Designing a nanobody against a HicB-like antitoxin

The target is a bacterial HicB-like antitoxin domain-containing protein.

Target sequence: MKTVDAVADEIRFTTEWGGLIRYVFIPDPFVSEDVGHRVTRDEAISYVRENLERYRSEARAQHGDDSREKIVILARPSGEGGRSRLED

Starting nanobody (both chains are numbered sequentially): QVQLQESGGGLVQAGGSLRLSCAASGRLSDNDYVGWFRQAPGKEREFVATVYLKSGSTVYADFVKGRFTLSRDNAKNMVYLQMNSLKPEDTAVYYCGALLIFKAGGRWPSEWYWGQGTQVTVSS

A model of the two together, with the target as the first chain:
């Protein structure tokens, strides 16, 4: 089950993969980047909700199916992609 | 760029308390997350707590809520983890981590930065 809400200038949603419920946090600037211009909080929530599977896939690729980490903060390394990761 | 240095680890009896400190040298911005992770021998590193600097909002892993408190001192560029009611299963190397988010034209690249870690050992 997936929901999207905002907590004090961050956007988050709940999802599931690998048998674990996970809480994904999206840094504010990433949504403006994806939309292509600055957005209000309500616009950001709507955009993420309409594109939820994309953000879920980004988070899943970042952490992988075998990770037991329930708290996922999206990151976008300046290199080739955001799929590898965080541990280093 | 940022360098992170943890301190405050040590040996404590179960039920005891420790305060971990993370000194950040370099620039942090409002878009950054700063927090704590830990890694016990033979286990994956796991999330403990973070704060989103813009809002001051904190998030804790389920296993530490109620026992640990994350706080910060912006004047000293310090982040703290007050750990109370410690248990043997809290034994681990604790790492300060920061996700720095930079603006680069129309992009917002980000990088995780890590300290060297500080050992916390809780004896039964």
């Amino acid at each position: 089950m997936k929901t999207v809400d905002a907590v004090a200038d961050e956007i988050r949603f709940t999802t599931e993969w690998g048998g674990l419920i996970r809480y994904v946090f999206i840094p504010d600037p990433f949504v403006s980047e994806d939309v292509g211009h600055r957005v209000t909080r309500d616009e950001a929530i709507s955009y993420v909700r309409e594109n939820l599977e994309r953000y879920r896939s980004e988070a899943r690729a970042q952490h992988g199916d075998d990770s037991r980490e329930k708290i996922v903060i999206l990151a976008r390394p300046s290199g080739e992609g955001g799929r590898s990761r965080l541990e280093d | 760029q940022v360098q992170l240095q943890e301190s405050g680890g040590g040996l404590v009896q179960a039920g005891g308390s420790l305060r971990l400190s993370c000194a950040a040298s370099g620039r942090l911005s409002d878009n950054d997350y700063v927090g704590w992770f830990r890694q016990a021998p033979g286990k994956e590193r796991e999330f403990v707590a973070t704060v989103y600097l813009k809002s001051g909002s904190t998030v804790y892993a389920d296993f530490v809520k109620g026992r640990f408190t994350l706080s910060r001192d912006n004047a000293k560029n310090m982040v703290y983890l007050q750990m109370n009611s410690l248990k043997p299963e809290d034994t681990a190397v604790y790492y300060c981590g920061a996700l720095l988010i930079f603006k680069a034209g129309g992009r917002w690249p980000s990088e995780w930065y890590w300290g060297q870690g500080t050992q916390v050992t809780v004896s039964s």

Every structure and outcome here is a computed prediction, and none has been measured experimentally.

1. Is predicted binding better after I101W and G106R, both in the binder's CDR3? No, it is far worse. I101 rests against the target's P27, P29 and F30, while G106 only grazes the target's E33. The variant has no reliable placement on the target. Tryptophan may crowd the hydrophobic patch, or the loop may need glycine's flexibility, but the mutations cannot be judged separately. The starting nanobody remains the working design.

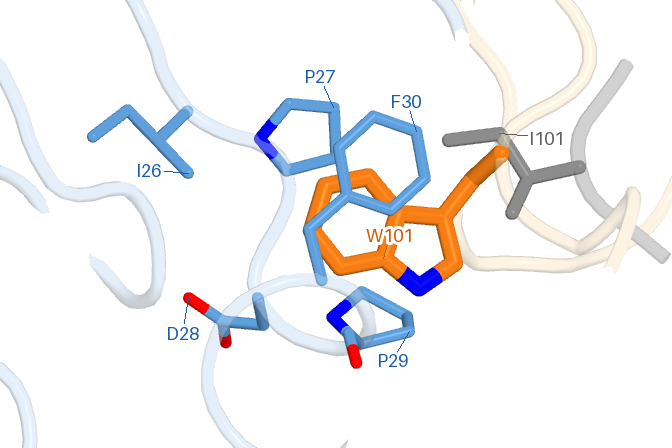
I101W overlaid on the earlier pose near target P27, P29 and F30, with the old side chain gray, the new one orange and target residues blue. These views use one predicted model apiece and draw its polar contacts as dashes; the discussion ignores those that don't recur across predictions.

2. If we introduce N31G in CDR1 and S110W in CDR3, should we expect the binder to improve? No, expect a steep decline. N31 lies against the target's P29, and S110 hydrogen-bonds to the backbone of the target's R76. The variant cannot be positioned with confidence. Glycine strips away a contacting side chain, and tryptophan may be too large for such a close backbone approach. Both are dropped.

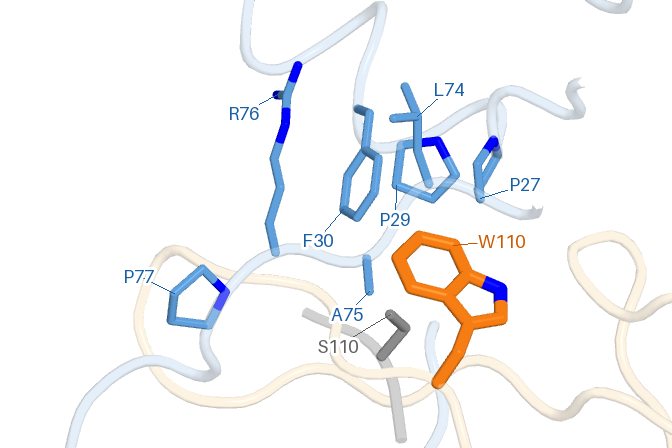
S110W near target F30, A75, R76 and P77.

3. Are Y33T in CDR1 and L99M in CDR3 predicted to harm or help the complex? They harm it greatly. Y33 covers the target's P27 and I73, and L99 meets the target's A75. No dependable complex emerges after the change. Trading an aromatic ring for a small polar group could leave this nonpolar surface poorly covered, though methionine may share the blame. Neither is kept.

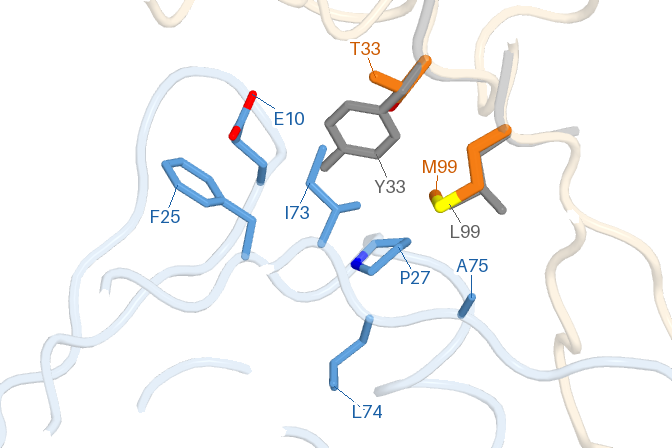
Y33T and L99M overlaid on the earlier pose near target P27, I73 and A75.

4. Do N31D in CDR1 and Y52R in CDR2 give better predicted affinity than the working design has? No, it is about equal. D31 only brushes the target's P29, where asparagine makes fuller contact. R52 gives up tyrosine's contacts with the target's D9 and E10 and forms a salt bridge with the target's D28. A positive charge suits this acidic region, but gains and losses may cancel. The working design stays as it is.

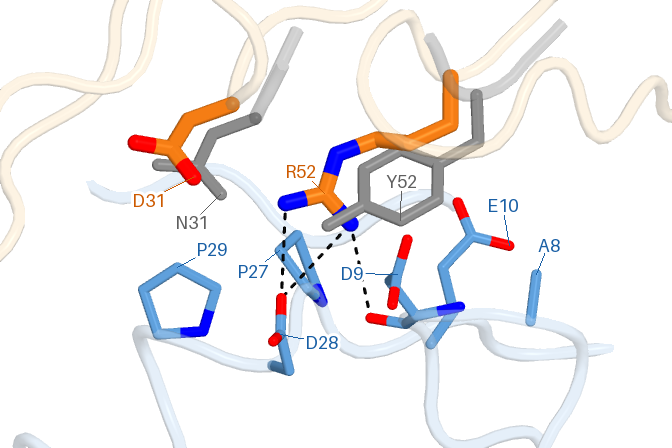
Y52R and N31D near target D9, E10, D28 and P29.

5. Do L99P and G106L in CDR3 compromise predicted recognition of the target? Yes, severely. L99 contacts the target's A75 and G106 skims the target's E33, whereas the variant finds no convincing binding position. Proline restricts the backbone and leucine removes glycine's freedom, so either could distort the loop. Both are discarded.

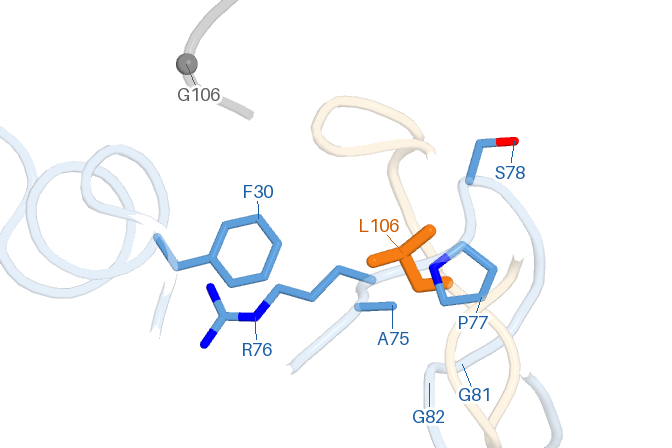
G106L overlaid on the earlier pose near target F30, R76, P77 and S78.

6. Would G106Y and E111Q in CDR3 be a step backward? Yes, predicted binding worsens sharply. G106 has only slight contact with the target's E33, as does E111 with the target's P77 and S78, and the variant's placement is uncertain. Such light contacts do not explain the loss. Every replacement of G106 has accompanied a large decline, which suggests a role in loop shape, although it is never changed alone. Neither mutation is retained.

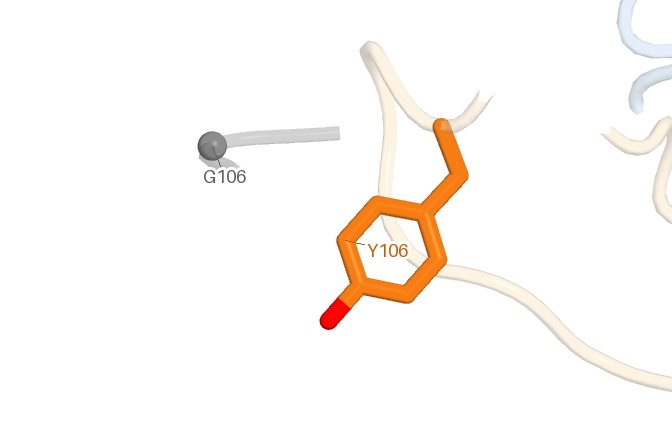
G106Y overlaid on the earlier pose, with no target residue close enough to be drawn.

7. Is modelled binding better after R107Q in CDR3? No, it is much worse. R107 lies along the target's helix residue E33 and forms a salt bridge with it. Glutamine can hydrogen-bond but has no charge, and with it the binder has no trustworthy placement. This mutation comes alone, so arginine matters in this design, plausibly through that charge pairing. R107 stays.

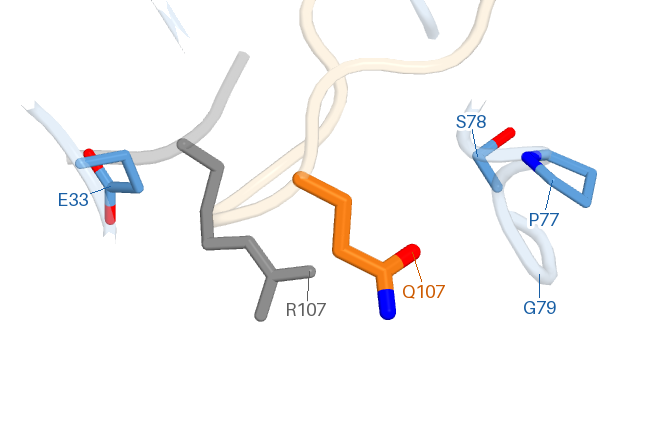
R107Q near target E33, P77 and S78.

8. If we introduce Y33I in CDR1 and Y52R in CDR2, should we expect an improvement? Yes, an improvement is expected. I33 only skirts the target's E10, P27 and I73, covering less than tyrosine does. R52 keeps the old contacts with the target's D9 and E10 and adds a salt bridge to E10. The binder's S55 gains hydrogen bonds to target D9, and its framework E44 gains one to target S67, while its K54 loses the salt bridge to target D28. The new charge pairing may help, but Y52R brings no net gain in round 4, so the credit belongs to the pair. Both enter the working design.

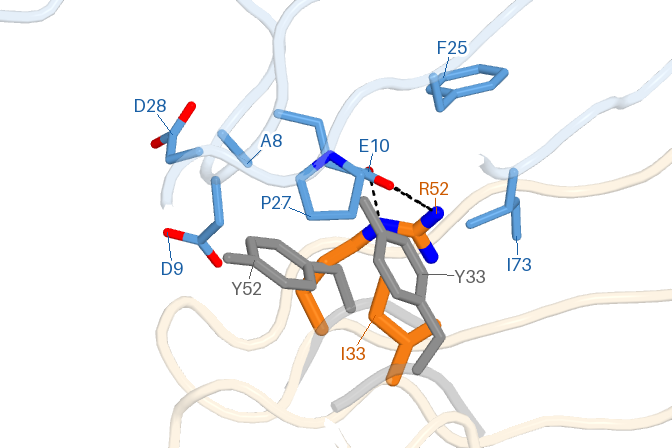
Y52R and Y33I near target D9, E10, P27 and I73.

9. Is L99F in CDR3 harmful or helpful to the predicted complex? It is very harmful. In the working design, L99 makes only glancing contact with the target's I73, L74 and A75. Phenylalanine might seem suited to this nonpolar stretch, yet the variant cannot be placed reliably. The contacts do not say why, and the result applies only to the present sequence. Leucine stays.

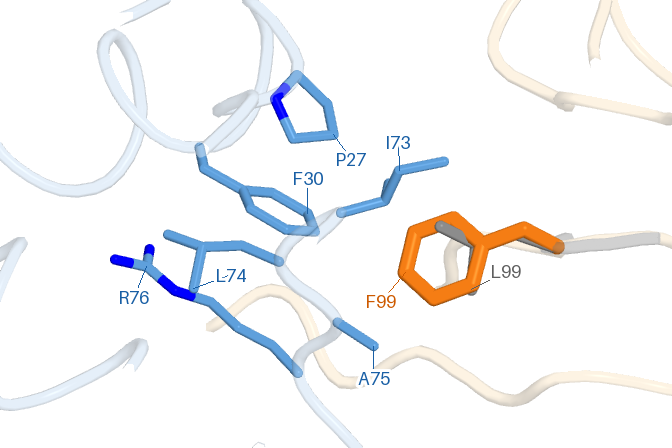
L99F overlaid on the earlier pose near target I73, L74 and A75.

10. Do I33L in CDR1 and S110G in CDR3 give better predicted affinity than the working design has? No, it is far poorer. I33 lightly touches the target's E10, P27 and I73, and S110 hydrogen-bonds to the backbone of the target's R76. No credible arrangement is found for the variant. Glycine, like tryptophan in round 2, removes serine's hydroxyl, which may help secure the loop, though leucine's part is unknown. Both are set aside.

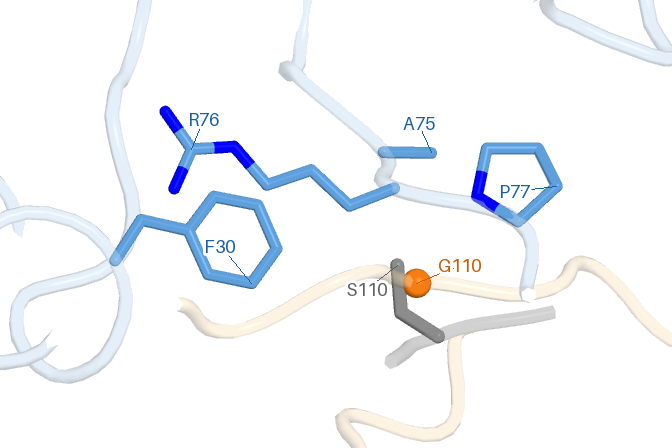
S110G overlaid on the earlier pose near target A75, R76 and P77.

11. Do I33Y in CDR1 and E111T in CDR3 compromise recognition of the target? No, predicted recognition is essentially unaffected. The restored Y33 hydrogen-bonds to the target's E10 and sits more fully against E10, P27 and I73, while the binder's R52 and K54 gain salt bridges to target D28. T111, however, makes no lasting contact, whereas glutamate touches the target's P77 and hydrogen-bonds to the backbone of S78. These effects may offset each other, so isoleucine is not clearly superior at position 33. The working design keeps I33 and E111.

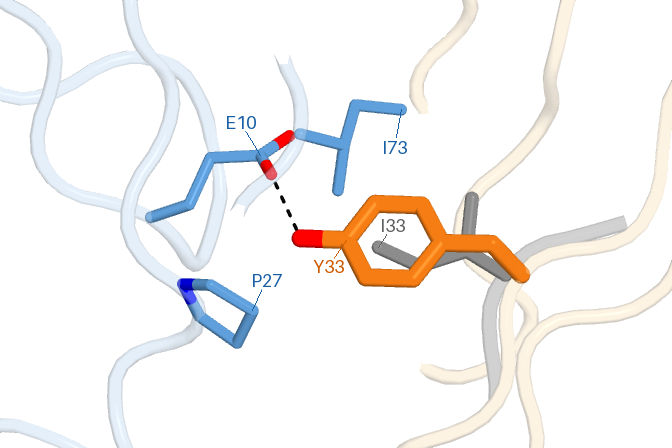
I33Y near target E10, P27 and I73.

12. Would S57H in CDR2 be a step backward? Yes, predicted binding falls a long way. S57 just reaches the target's A8, and the histidine variant has no well-defined position on the target. A rigid, polar ring may be a poor match for the target's small nonpolar V7 and A8, though the contacts cannot confirm this. The mutation is dropped.

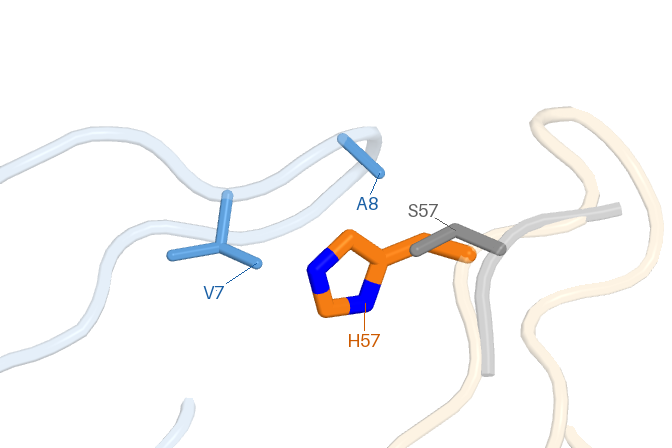
S57H overlaid on the earlier pose near target V7 and A8.

13. Is predicted binding better after P109M in CDR3? Yes, it is better. Both proline and methionine lean on the target's S78, so the changes in contact lie elsewhere. The binder's E111 adds a hydrogen bond to S78, and its V59 comes to rest on target I71. Meanwhile, binder R52 eases away from target D9, and binder R107 from target E33. Releasing proline's backbone constraint may let the loop settle more favorably. M109 joins the working design.

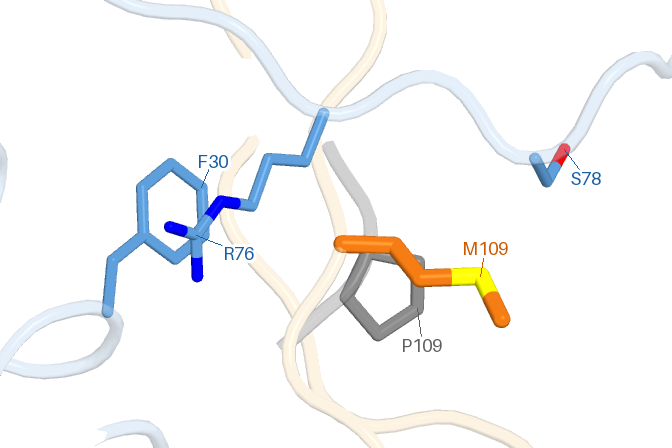
P109M near target F30, R76 and S78.

14. If we introduce I33M in CDR1 and I101L in CDR3, should we expect the binder to improve? No, expect a decline. M33 keeps the contact that isoleucine now makes with the target's I73. L101 still meets the target's P27 but exchanges F30 for P29. Both mutations preserve hydrophobic character, which suggests that side-chain shape matters, although neither is tested alone. Both isoleucines stay.

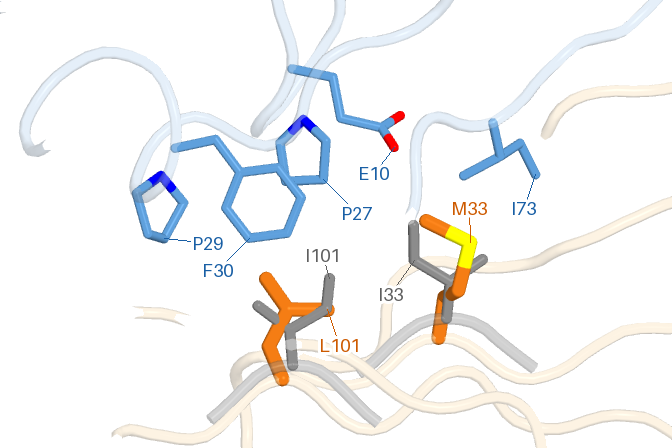
I101L and I33M near target P27, P29, F30 and I73.

15. Are S57L in CDR2 and L99F in CDR3 predicted to harm or help the complex? They help it. L57 nestles against the target's V7 and A8, where serine only grazes A8. F99 turns leucine's faint contacts into firmer ones with the target's I73 and A75. Binder V59 loses its contact with target I71, and binder E111 its contact with target P77. Fuller coverage of nonpolar surfaces plausibly outweighs these losses. Yet L99F alone fares very poorly in round 9, so its effect seems to depend on L57, M109 or both. Both mutations are carried forward.

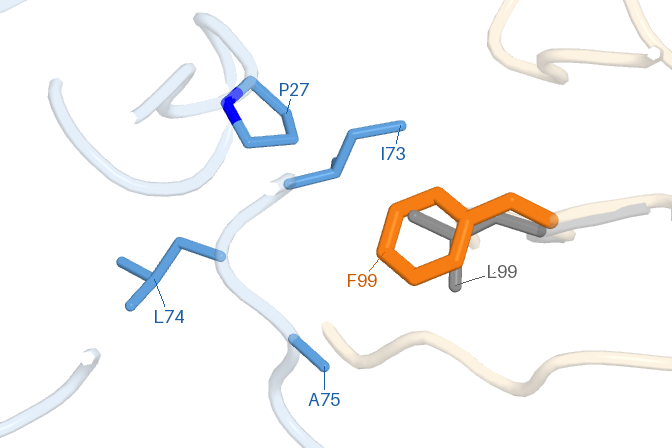
L99F near target P27, I73, L74 and A75.

16. Do I101V and F102M in CDR3 give better predicted affinity than the working design has? No, it is much poorer. V101 touches the target's P29 and F30 but leaves P27, while M102 loses phenylalanine's slight contact with the target's S78. New contacts appear between binder V59 and target I71, binder F99 and target P27, and binder S110 and target F30. The contacts do not account for so large a drop, and more of them need not mean a better fit. Neither mutation is kept.

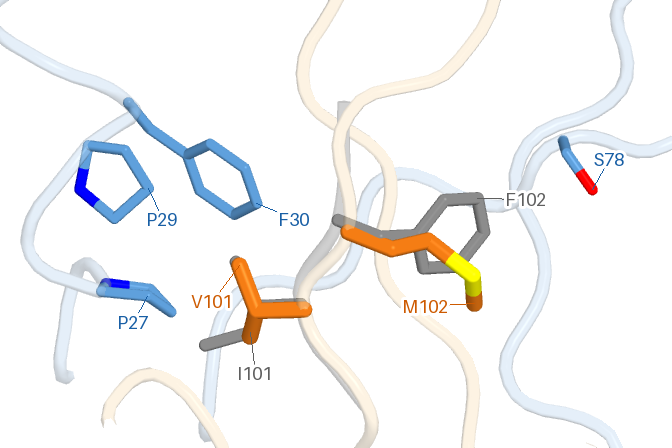
I101V and F102M near target P27, P29, F30 and S78.

17. Do F99Y and R107Y in CDR3 compromise predicted recognition of the target? Yes, badly. F99 sits against the target's I73 and A75, while R107 by now only brushes the target's E33. The variant yields no dependable complex. Y99 may push a hydroxyl into a nonpolar site, and Y107 removes a positive charge, as in round 7. Either could be responsible, and both are discarded.

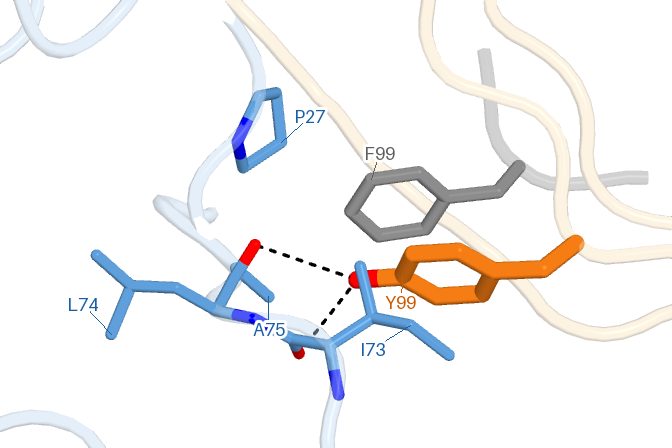
F99Y near target P27, I73, L74 and A75.

The best design overall is the one from round 15, carrying Y33I, Y52R, S57L, L99F and P109M. It is predicted to bind far better than the starting nanobody, and its interface is modelled with confidence.

Final sequence: QVQLQESGGGLVQAGGSLRLSCAASGRLSDNDIVGWFRQAPGKEREFVATVRLKSGLTVYADFVKGRFTLSRDNAKNMVYLQMNSLKPEDTAVYYCGAFLIFKAGGRWMSEWYWGQGTQVTVSS

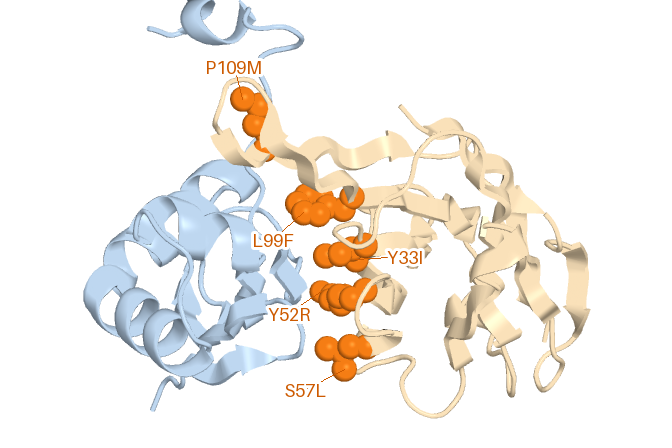
The whole final complex, with the target pale blue, the binder pale orange and side chains that differ from the start shown as orange spheres.

The predictions favor well-fitted hydrophobic side chains over the target's nonpolar surfaces. Binder I33, F99 and W112 meet target I73, F99 also covers A75, and I101 rests on P27. Binder L57 covers target V7 and A8, but it and F99 are supported only as a pair in the presence of M109. Binder F47, V59 and W108, never varied here, contact target I71, F25 and the P29, F30 and E33 patch, respectively.

Around these surfaces, the predictions favor positive charge near the acidic residues, with binder R52 pairing with target E10 and binder K54 beside target D9. They also favor keeping binder R107, even though its contact with target E33 ends up slight. Along the target's loop from R76 to S78, they favor binder S110 and E111 for hydrogen bonding, and methionine over proline at binder position 109.

The clearest mutations to avoid in the binder are R107Q and S57H, each strongly unfavorable alone. Replacing G106, S110 or I101 also looks risky, though that evidence comes entirely from paired mutations. Position 99 calls for care, since the same phenylalanine accompanies a large predicted loss in one setting and a gain in another.